Interviewer: What is the target?

Designer: A CGGC domain-containing protein from Desulfatibacillum, possibly just one domain of it. The site spans its C-terminal strand, a neighboring helix and nearby loops.

Interviewer: The target sequence is MEKIGIIRCEKNETTCPLVGCIKPIAGKAQAYKDYEDPQLMGVFTCRCPGDNVVELAGIMKKKGIEFIHFPTCLFSTKTEDGWASEPGGFCGKLPELMKAVHEATGLPVVAGTGHLPKGHIVEVVK

The starting binder, a nanobody, is QVQLQESGGGLVQAGGSLRLSCAASRSILHVNIVNWYRQPPGMQRELVATIDSYDRTNYADSVKGRFTISRDRARNTVYLQMNSLKPEDTGVYYCNAKVNRVRYDTPLDYWGQGTQVTVSS

Computed backbone of the complex, before any changes:
């Protein structure tokens, strides 16, 4: 029902296979909890600082993707007590990228996938 | 539960300046619409300034040129810089955030408790 795209970051491309971002889709968990039937339809890598993002997000829109997600690790870090928003993640440009993607596609752009910090409220540009 | 907390209010003489801050107990002020409202004594609450998802700003005519709304994403905080204050700027100032939801069209509204600004002549 809901056709989802993920824009992952190159910074952890060689160390993270995206299981934490994708697995919660099937369970409608984490950032996907309000969907009826979420389906992953595409993934691409943001090449820092993100010059490739607008063009490829446009292709996602053209191919029928309806919601675009950025992974939690871009704004959150793992601690001994789980994931936390302080001191933040490894993407200092995430709000700018979210706005650029929304402006180019008109789609809801969601900050978050799996491993949301406890009590975290998912931020969405729409 | 999300809480917004205003700070920076107080007593100031006409012509002076104050900077109000709005902080949230959760990270919700990075991309969401944030408004400043004020309630003058004995009057209805009125919109003062808005910063939208694209950092575009809008101001009530009565404060345009004197007030500036801004956002510090790193600190999850929105500010209202108030310059050239007048006695008619006196009131309780409220921070309001309109927080988008993924699947729902209606955003959630969060309000602070308010901070008193008093401008003496």
């Amino acid at each position: 029902m809901e056709k989802i795209g993920i824009i992952r970051c190159e910074k952890n491309e060689t160390t993270c296979p995206l299981v934490g971002c994708i697995k919660p889709i099937a369970g409608k968990a984490q950032a996907y909890k309000d969907y009826e039937d979420p389906q992953l339809m595409g993934v691409f890598t943001c090449r820092c600082p993100g010059d490739n993002v607008v063009e490829l997000a446009g292709i996602m829109k053209k191919k029928g993707i309806e919601f675009i997600h950025f992974p939690t690790c871009l704004f959150s870090t793992k601690t001994e007590d789980g994931w936390a928003s302080e001191p933040g993640g490894f993407c200092g440009k995430l709000p700018e990228l979210m706005k650029a993607v929304h402006e180019a596609t008109g789609l809801p752009v969601v900050a978050g996938t799996g491993h949301l910090p406890k009590g975290h409220i998912v931020e969405v540009v729409k | 539960q999300v809480q917004l907390q205003e700070s920076g209010g107080g007593l100031v003489q006409a012509g002076g300046s104050l900077r109000l801050s709005c902080a949230a107990s959760r990270s919700i002020l990075h991309v969401n619409i944030v408004n400043w409202y004020r309630q003058p004594p004995g009057m209805q609450r009125e919109l003062v300034a808005t910063i939208d998802s694209y950092d575009r700003t809008n101001y009530a005519d009565s404060v345009k040129g004197r007030f500036t709304i801004s956002r510090d994403r790193a600190r999850n905080t929105v500010y209202l810089q108030m310059n050239s204050l007048k006695p008619e700027d006196t009131g309780v100032y409220y921070c309001n955030a309109k927080v988008n939801r993924v699947r729902y069209d209606t955003p959630l509204d969060y309000w602070g408790q308010g901070t008193q600004v008093t401008v003496s002549s």

How should we read the comparisons?

Designer: Structures and binding changes all come from a computer model's assessment of each interface, not from measurement. Each candidate is compared with the parent, the best design so far. Replacements are always in the nanobody, numbered sequentially rather than by an antibody scheme.

Interviewer: We begin with Ser27→Met, Tyr54→Ile and Tyr104→Ser together.

Designer: Ser27, in CDR1, only grazes the target. Tyr54, in CDR2, lies against target Lys99, His102 and Glu103, and Tyr104, in CDR3, touches target Asp34. Predicted binding is stronger, so this becomes the parent. Met27 reaches target Phe75, Ser85 and His120, Ile54 rests on target Glu96 and Lys99, and Ser104 keeps a backbone hydrogen bond to target Lys126. Better packing may outweigh binder Asp55's lost salt bridge, but no single replacement can take the credit.

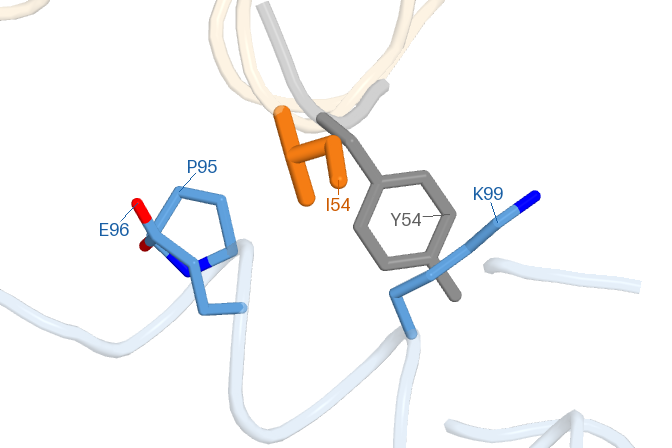
Tyr54→Ile near target Pro95, Glu96 and Lys99, with the old binder laid onto the new pose, the old side chain gray, the new orange and target residues blue. These views use one predicted model apiece and draw its polar contacts as dashes; a bond that most other predictions lack is treated as absent in the text.

Interviewer: What about Ile54→Lys?

Designer: Ile54 sits against target Glu96 and Lys99. The replacement is expected to hurt badly, and no reliable pose emerges. A positive charge beside the target's Lys99 is a plausible cause.

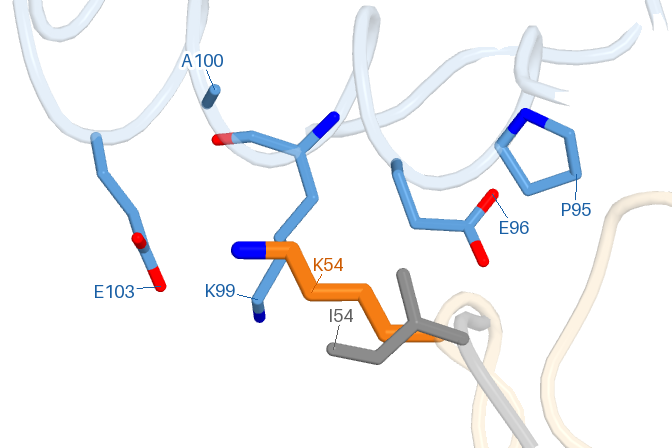
Ile54→Lys, overlaid on the parent's pose, near target Glu96, Lys99 and Glu103.

Interviewer: And Arg26→Pro?

Designer: This CDR1 arginine hydrogen-bonds to the backbone of target Gly119 and touches target Ile121. The change is computed to be favorable and is kept. Pro26 still meets Ile121, though the hydrogen bond goes and binder Met27 loses some packing. The contacts don't explain the gain; proline may stiffen the loop.

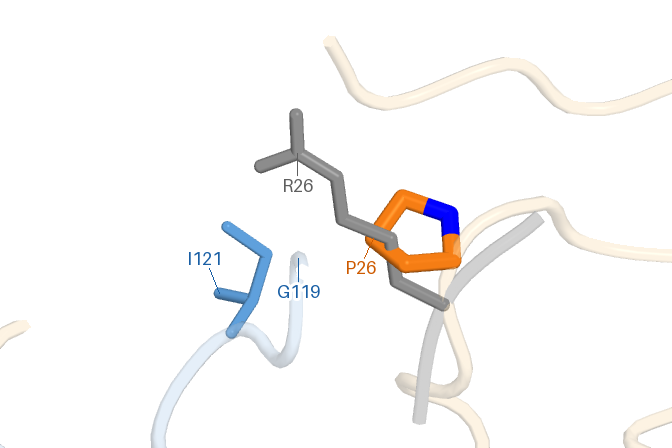
Arg26→Pro beside target Gly119 and Ile121.

Interviewer: How does Leu29→Lys fare?

Designer: Leu29, in CDR1, just brushes target Glu123. Predicted binding is much weaker. Lys29 makes a backbone hydrogen bond to Glu123 but no salt bridge, while binder Val31 loses its own bond there. Perhaps the leucine supports the loop's shape.

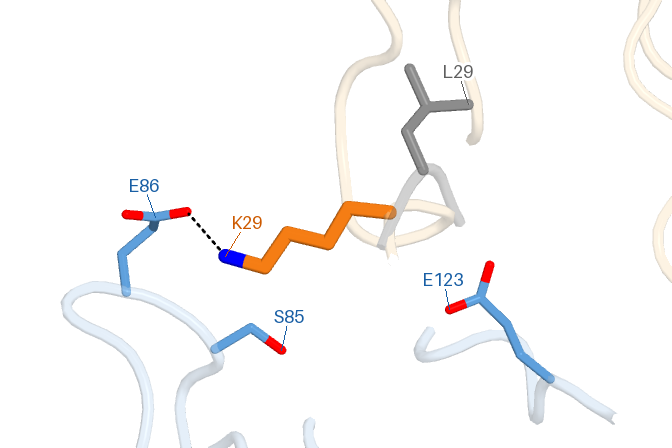
Leu29→Lys near target Ser85, Glu86 and Glu123.

Interviewer: Take Val31→Gly, Asn32→Thr and Val99→Arg.

Designer: In CDR1, Val31 contacts target Pro95, Met98 and Val125, and both it and Asn32 hydrogen-bond to target Glu123. Val99, in CDR3, skims target Ile121. This candidate is expected to be a far weaker binder, with no dependable pose. Removing valine's hydrophobic side chain could be costly, but the three effects can't be separated.

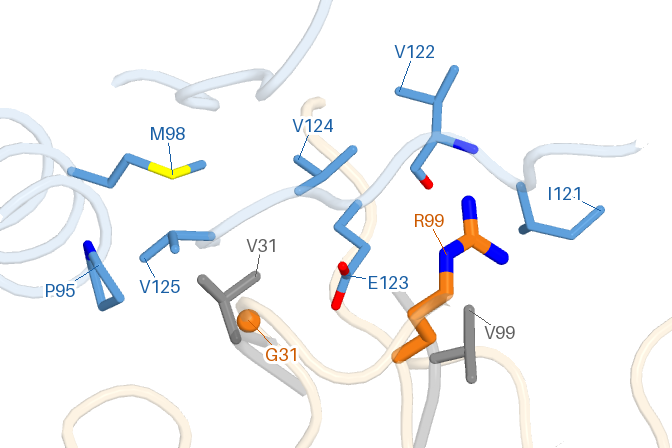
Val31→Gly and Val99→Arg, overlaid on the parent's pose, near target Pro95, Met98, Ile121 and Val125.

Interviewer: What does Asn100→Lys do?

Designer: Asn100, in CDR3, hydrogen-bonds to the backbone of target Val124 and lies against it and Lys126. The replacement is computed to be unfavorable. Lys100 bonds to the Lys126 backbone instead, and binder Pro26 and Ile28 leave target Ile121. The short amide probably fits the strand's edge better.

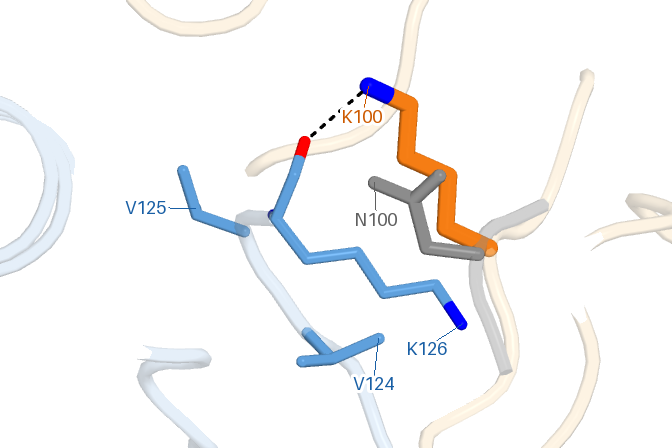
Asn100→Lys beside target Val124, Val125 and Lys126.

Interviewer: Consider Asn100→Ile, Arg103→Trp and Asp105→Thr.

Designer: All are in CDR3. Asn100 holds the strand, Arg103 forms a salt bridge with target Glu2 and leans on Asp34 and Tyr35, and Asp105 hardly reaches target Lys126. Predicted binding is far weaker, and the model finds no convincing pose. Isoleucine cannot make asparagine's side-chain hydrogen bond and tryptophan is bulky, though neither is isolated as the cause.

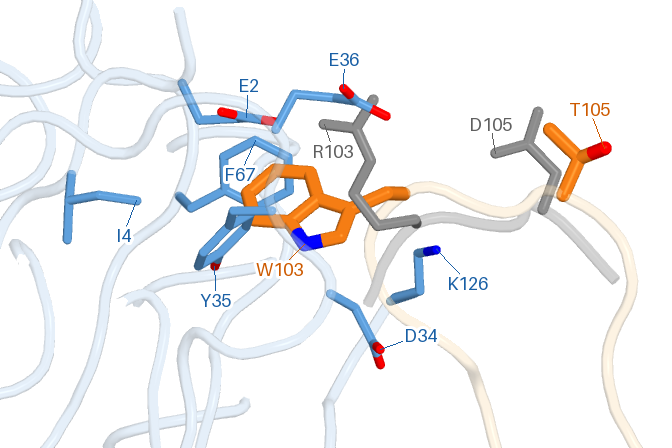
Arg103→Trp and Asp105→Thr, overlaid on the parent's pose, near target Glu2, Asp34, Tyr35 and Lys126.

Interviewer: And Arg103→Gln alone?

Designer: It replaces that same contact with target Glu2, Asp34 and Tyr35, and is expected to hurt greatly. Gln103 finds no lasting partner and the binder shifts, with Ile54 leaving target Glu96. Losing this CDR3 foothold may unsettle the pose.

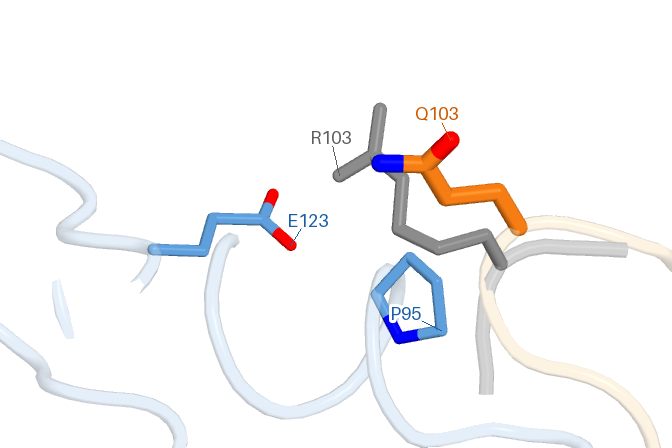
Arg103→Gln, with the old binder laid onto the new pose and target Pro95 and Glu123 drawn.

Interviewer: What about Arg103→Val?

Designer: Again the arginine's salt bridge and packing are at stake. Predicted binding is essentially unchanged, so the parent stays. Val103 still touches target Asp34 and Tyr35. That suggests the salt bridge is dispensable if the packing survives, which it doesn't with glutamine.

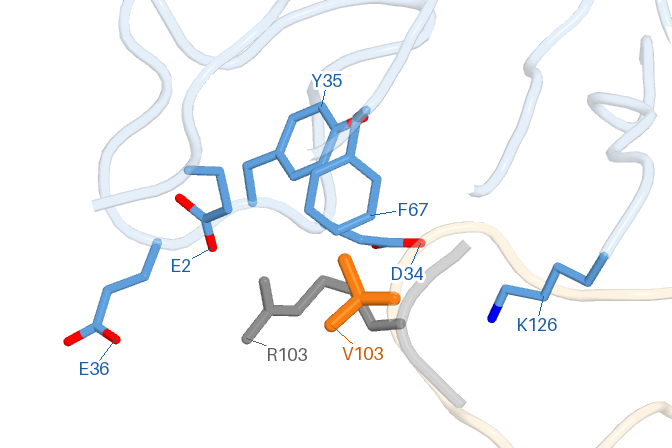
Arg103→Val near target Glu2, Asp34 and Tyr35.

Interviewer: Now His30→Phe.

Designer: His30, in CDR1, hydrogen-bonds to target Glu123 through both backbone and side chain. The candidate is expected to be a stronger binder and becomes the parent. Phe30 keeps the backbone bond and settles against target Phe75, Leu94 and Pro95. Covering that hydrophobic patch is probably worth more than the lost polar contact.

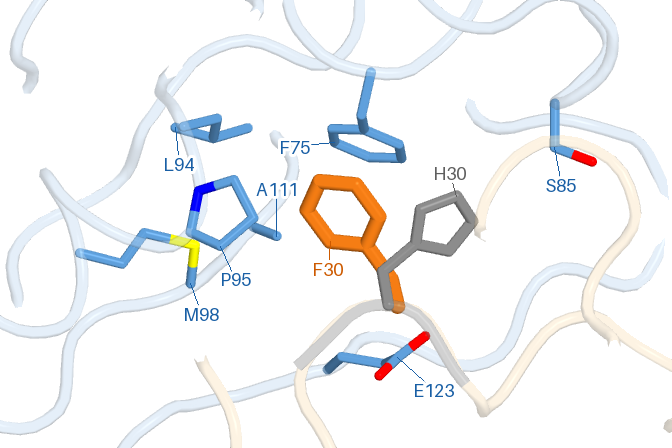
His30→Phe among target Phe75, Leu94, Pro95 and Glu123.

Interviewer: And Arg56→Gln?

Designer: Arg56, in CDR2, sits close to the target's positively charged Lys99. The replacement is expected to help and is carried forward. Gln56 makes no persistent contact, so the benefit likely comes from relieving repulsion.

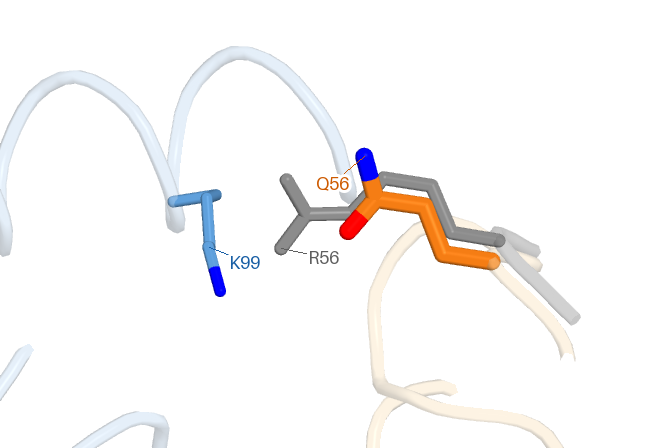
Arg56→Gln near target Lys99.

Interviewer: How about Val102→Leu, Ser104→Thr and Tyr110→Met?

Designer: Within CDR3, Val102 nestles among target Tyr35, Phe67, Val110 and Val124, Ser104 bonds through its backbone to target Lys126, and Tyr110 stays clear of the target. Together they are computed to be unfavorable. Thr104 keeps its bond and Met110 stays clear, but Leu102 misses target Val110 and hydrogen bonds along the strand rearrange. Leucine may fit less snugly, although the blame could be shared.

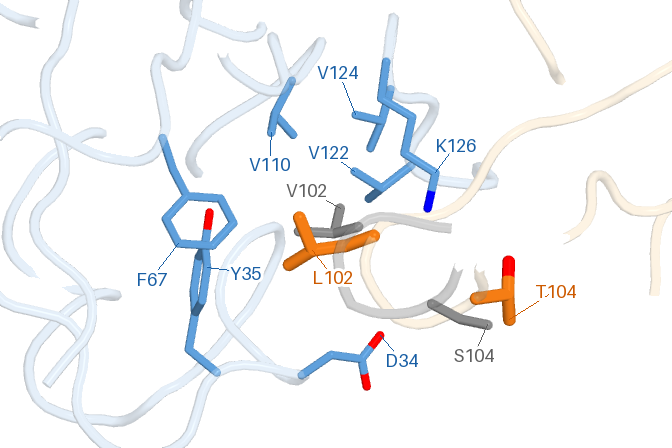
Val102→Leu and Ser104→Thr near target Tyr35, Phe67, Val110, Val124 and Lys126.

Interviewer: Then Ile28→Leu, Asn100→Gly and Ser104→Pro?

Designer: Ile28, in CDR1, rests on target Ile121, while Asn100 and Ser104 hydrogen-bond to target Val124 and Lys126. Predicted binding is much weaker. Leu28 moves to target Glu123, Gly100 bonds to Val124 through its backbone, and Pro104 loses the Lys126 bond. Proline lacks a backbone NH, which may matter, but the other replacements could contribute.

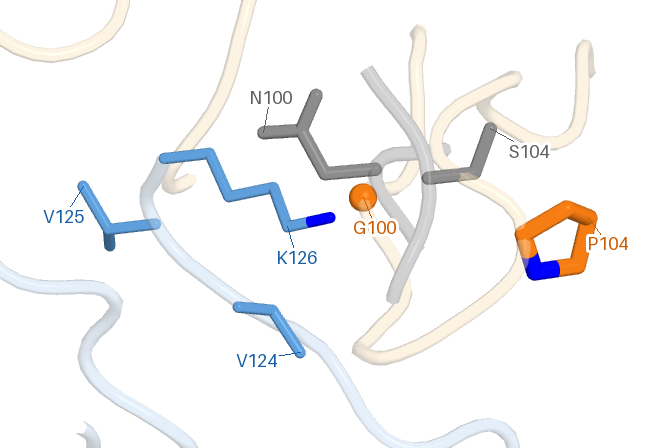
Asn100→Gly and Ser104→Pro beside target Val124, Val125 and Lys126.

Interviewer: What happens with Ser53→Arg?

Designer: Ser53, in CDR2, has only glancing contact with target Pro95 and Lys99. This is expected to hurt. Arg53 reaches target Val125, but bringing a large, positive side chain into Lys99's neighborhood may cost more than that contact repays.

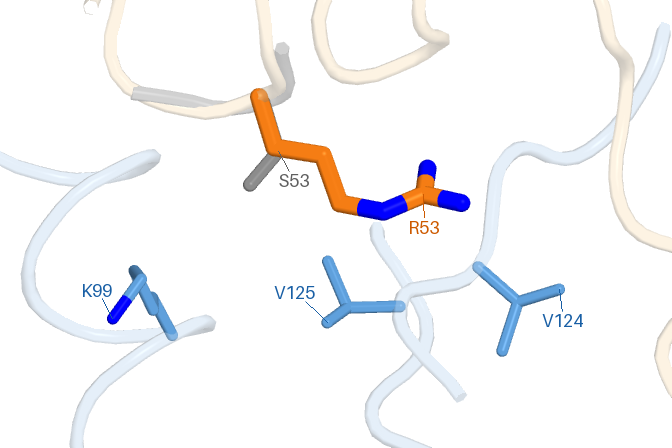
Ser53→Arg near target Lys99, Val124 and Val125.

Interviewer: And Ile54→Phe?

Designer: Ile54 now lies on target Pro95, Glu96 and Lys99. The change is computed to be strongly unfavorable. Phe54 moves along the helix to target His102 and Glu103, much where the original tyrosine sits, and binder Phe30 loses target Phe75. The ring seems to pull CDR1 out of position.

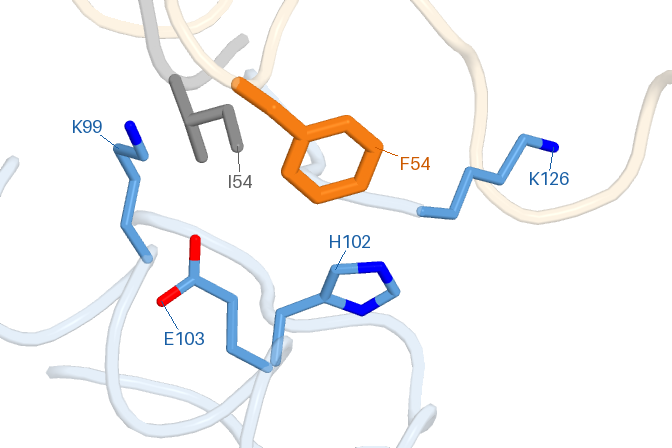
Ile54→Phe near target Lys99, His102 and Glu103, with the old binder laid onto the new pose.

Interviewer: Take Val31→Leu, Ile54→Ala and Val102→Trp.

Designer: Val31 and Ile54 cover the helix around target Pro95, and Val102 occupies the patch by target Phe67. The candidate is expected to be a much weaker binder. Trp102 gains contacts, including target Pro108 and Val122, but Leu31 and Ala54 both lose hold of the target. Extra contact in one place apparently can't offset losses elsewhere, whichever replacement causes them.

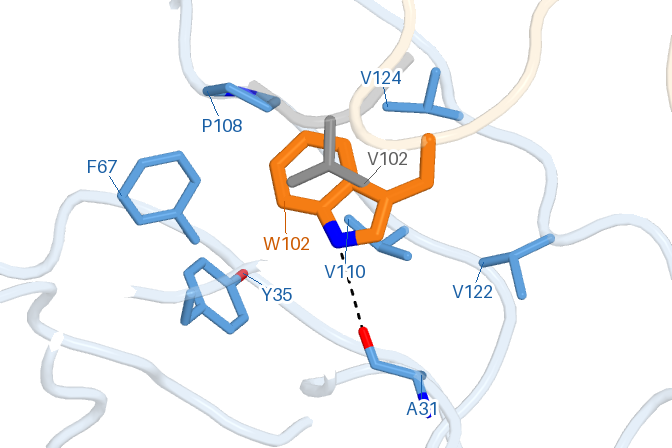
Val102→Trp among target Tyr35, Phe67, Pro108, Val110 and Val122.

Interviewer: What of Phe30→Asn?

Designer: Phe30 covers target Phe75, Leu94 and Pro95. Predicted binding is far weaker. Asn30 retains only the backbone bond to target Glu123, consistent with the ring's hydrophobic packing being important.

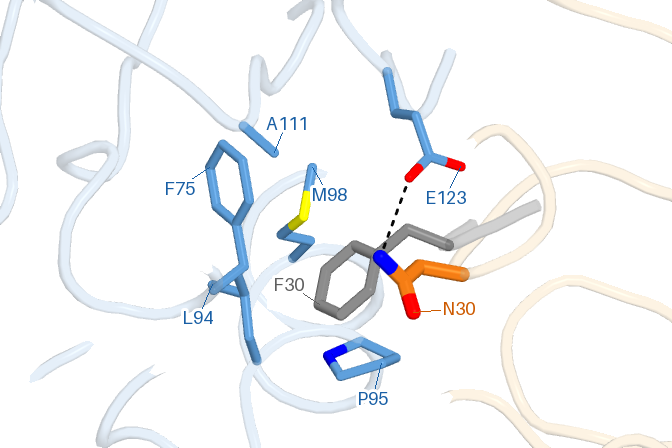
Phe30→Asn near target Phe75, Leu94, Pro95 and Glu123.

Interviewer: And Phe30→Asp with Ser104→Val and Asp105→Ser?

Designer: Phe30 fills that same patch, Ser104 bonds to target Lys126, and Asp105 scarcely meets it. The combination is expected to hurt severely, and no trustworthy pose results. A negative charge on a hydrophobic surface near target Glu123 is a likely problem, though not tested alone.

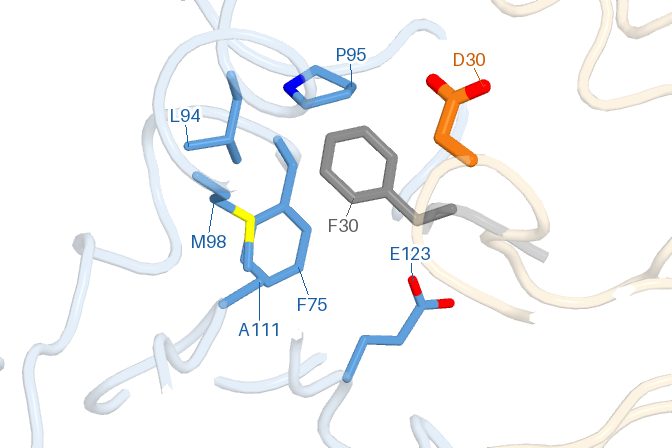
Phe30→Asp near target Phe75, Leu94, Pro95 and Glu123.

Interviewer: Which design comes out best?

Designer: The one carrying Arg26→Pro, Ser27→Met, His30→Phe, Tyr54→Ile, Arg56→Gln and Tyr104→Ser. Its predicted binding is much stronger than the starting nanobody's, and the model is confident of its interface.

Its sequence is QVQLQESGGGLVQAGGSLRLSCAASPMILFVNIVNWYRQPPGMQRELVATIDSIDQTNYADSVKGRFTISRDRARNTVYLQMNSLKPEDTGVYYCNAKVNRVRSDTPLDYWGQGTQVTVSS

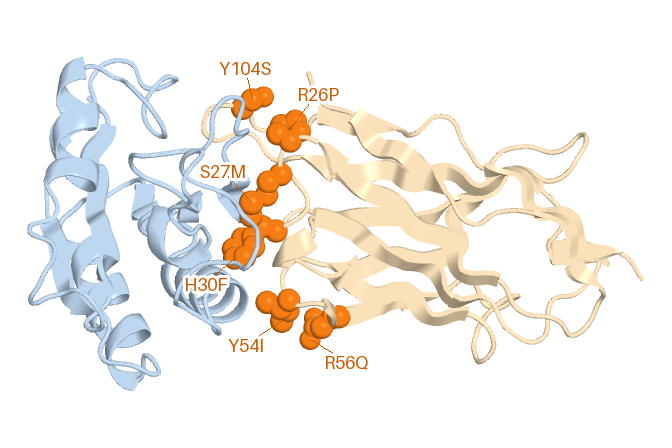
The whole final complex, with the target pale blue, the binder pale orange and side chains that differ from the start as orange spheres.

Interviewer: So what does this target want from a binder?

Designer: The predictions favor hydrogen bonds along its C-terminal strand, flanked by well-fitted hydrophobic side chains. Binder residues 29 to 32 bond to target Glu123, Asn100 to target Val124, and the backbones of 101, 102 and 104 to target Lys126. Phenylalanine at binder position 30 covers target Phe75, Leu94 and Pro95, and isoleucine at 54 suits the helix. Valines at 31 and 102 appear to fit well, though they are only changed in combinations. Position 103 seems to need packing against target Asp34 and Tyr35, from arginine or valine, and proline is favored over arginine at 26.

The predictions disfavor positive charge at binder positions 53, 54 and 56, near target Lys99, as well as lysine at 29 or 100, phenylalanine at 54, glutamine at 103 and a small polar residue at 30.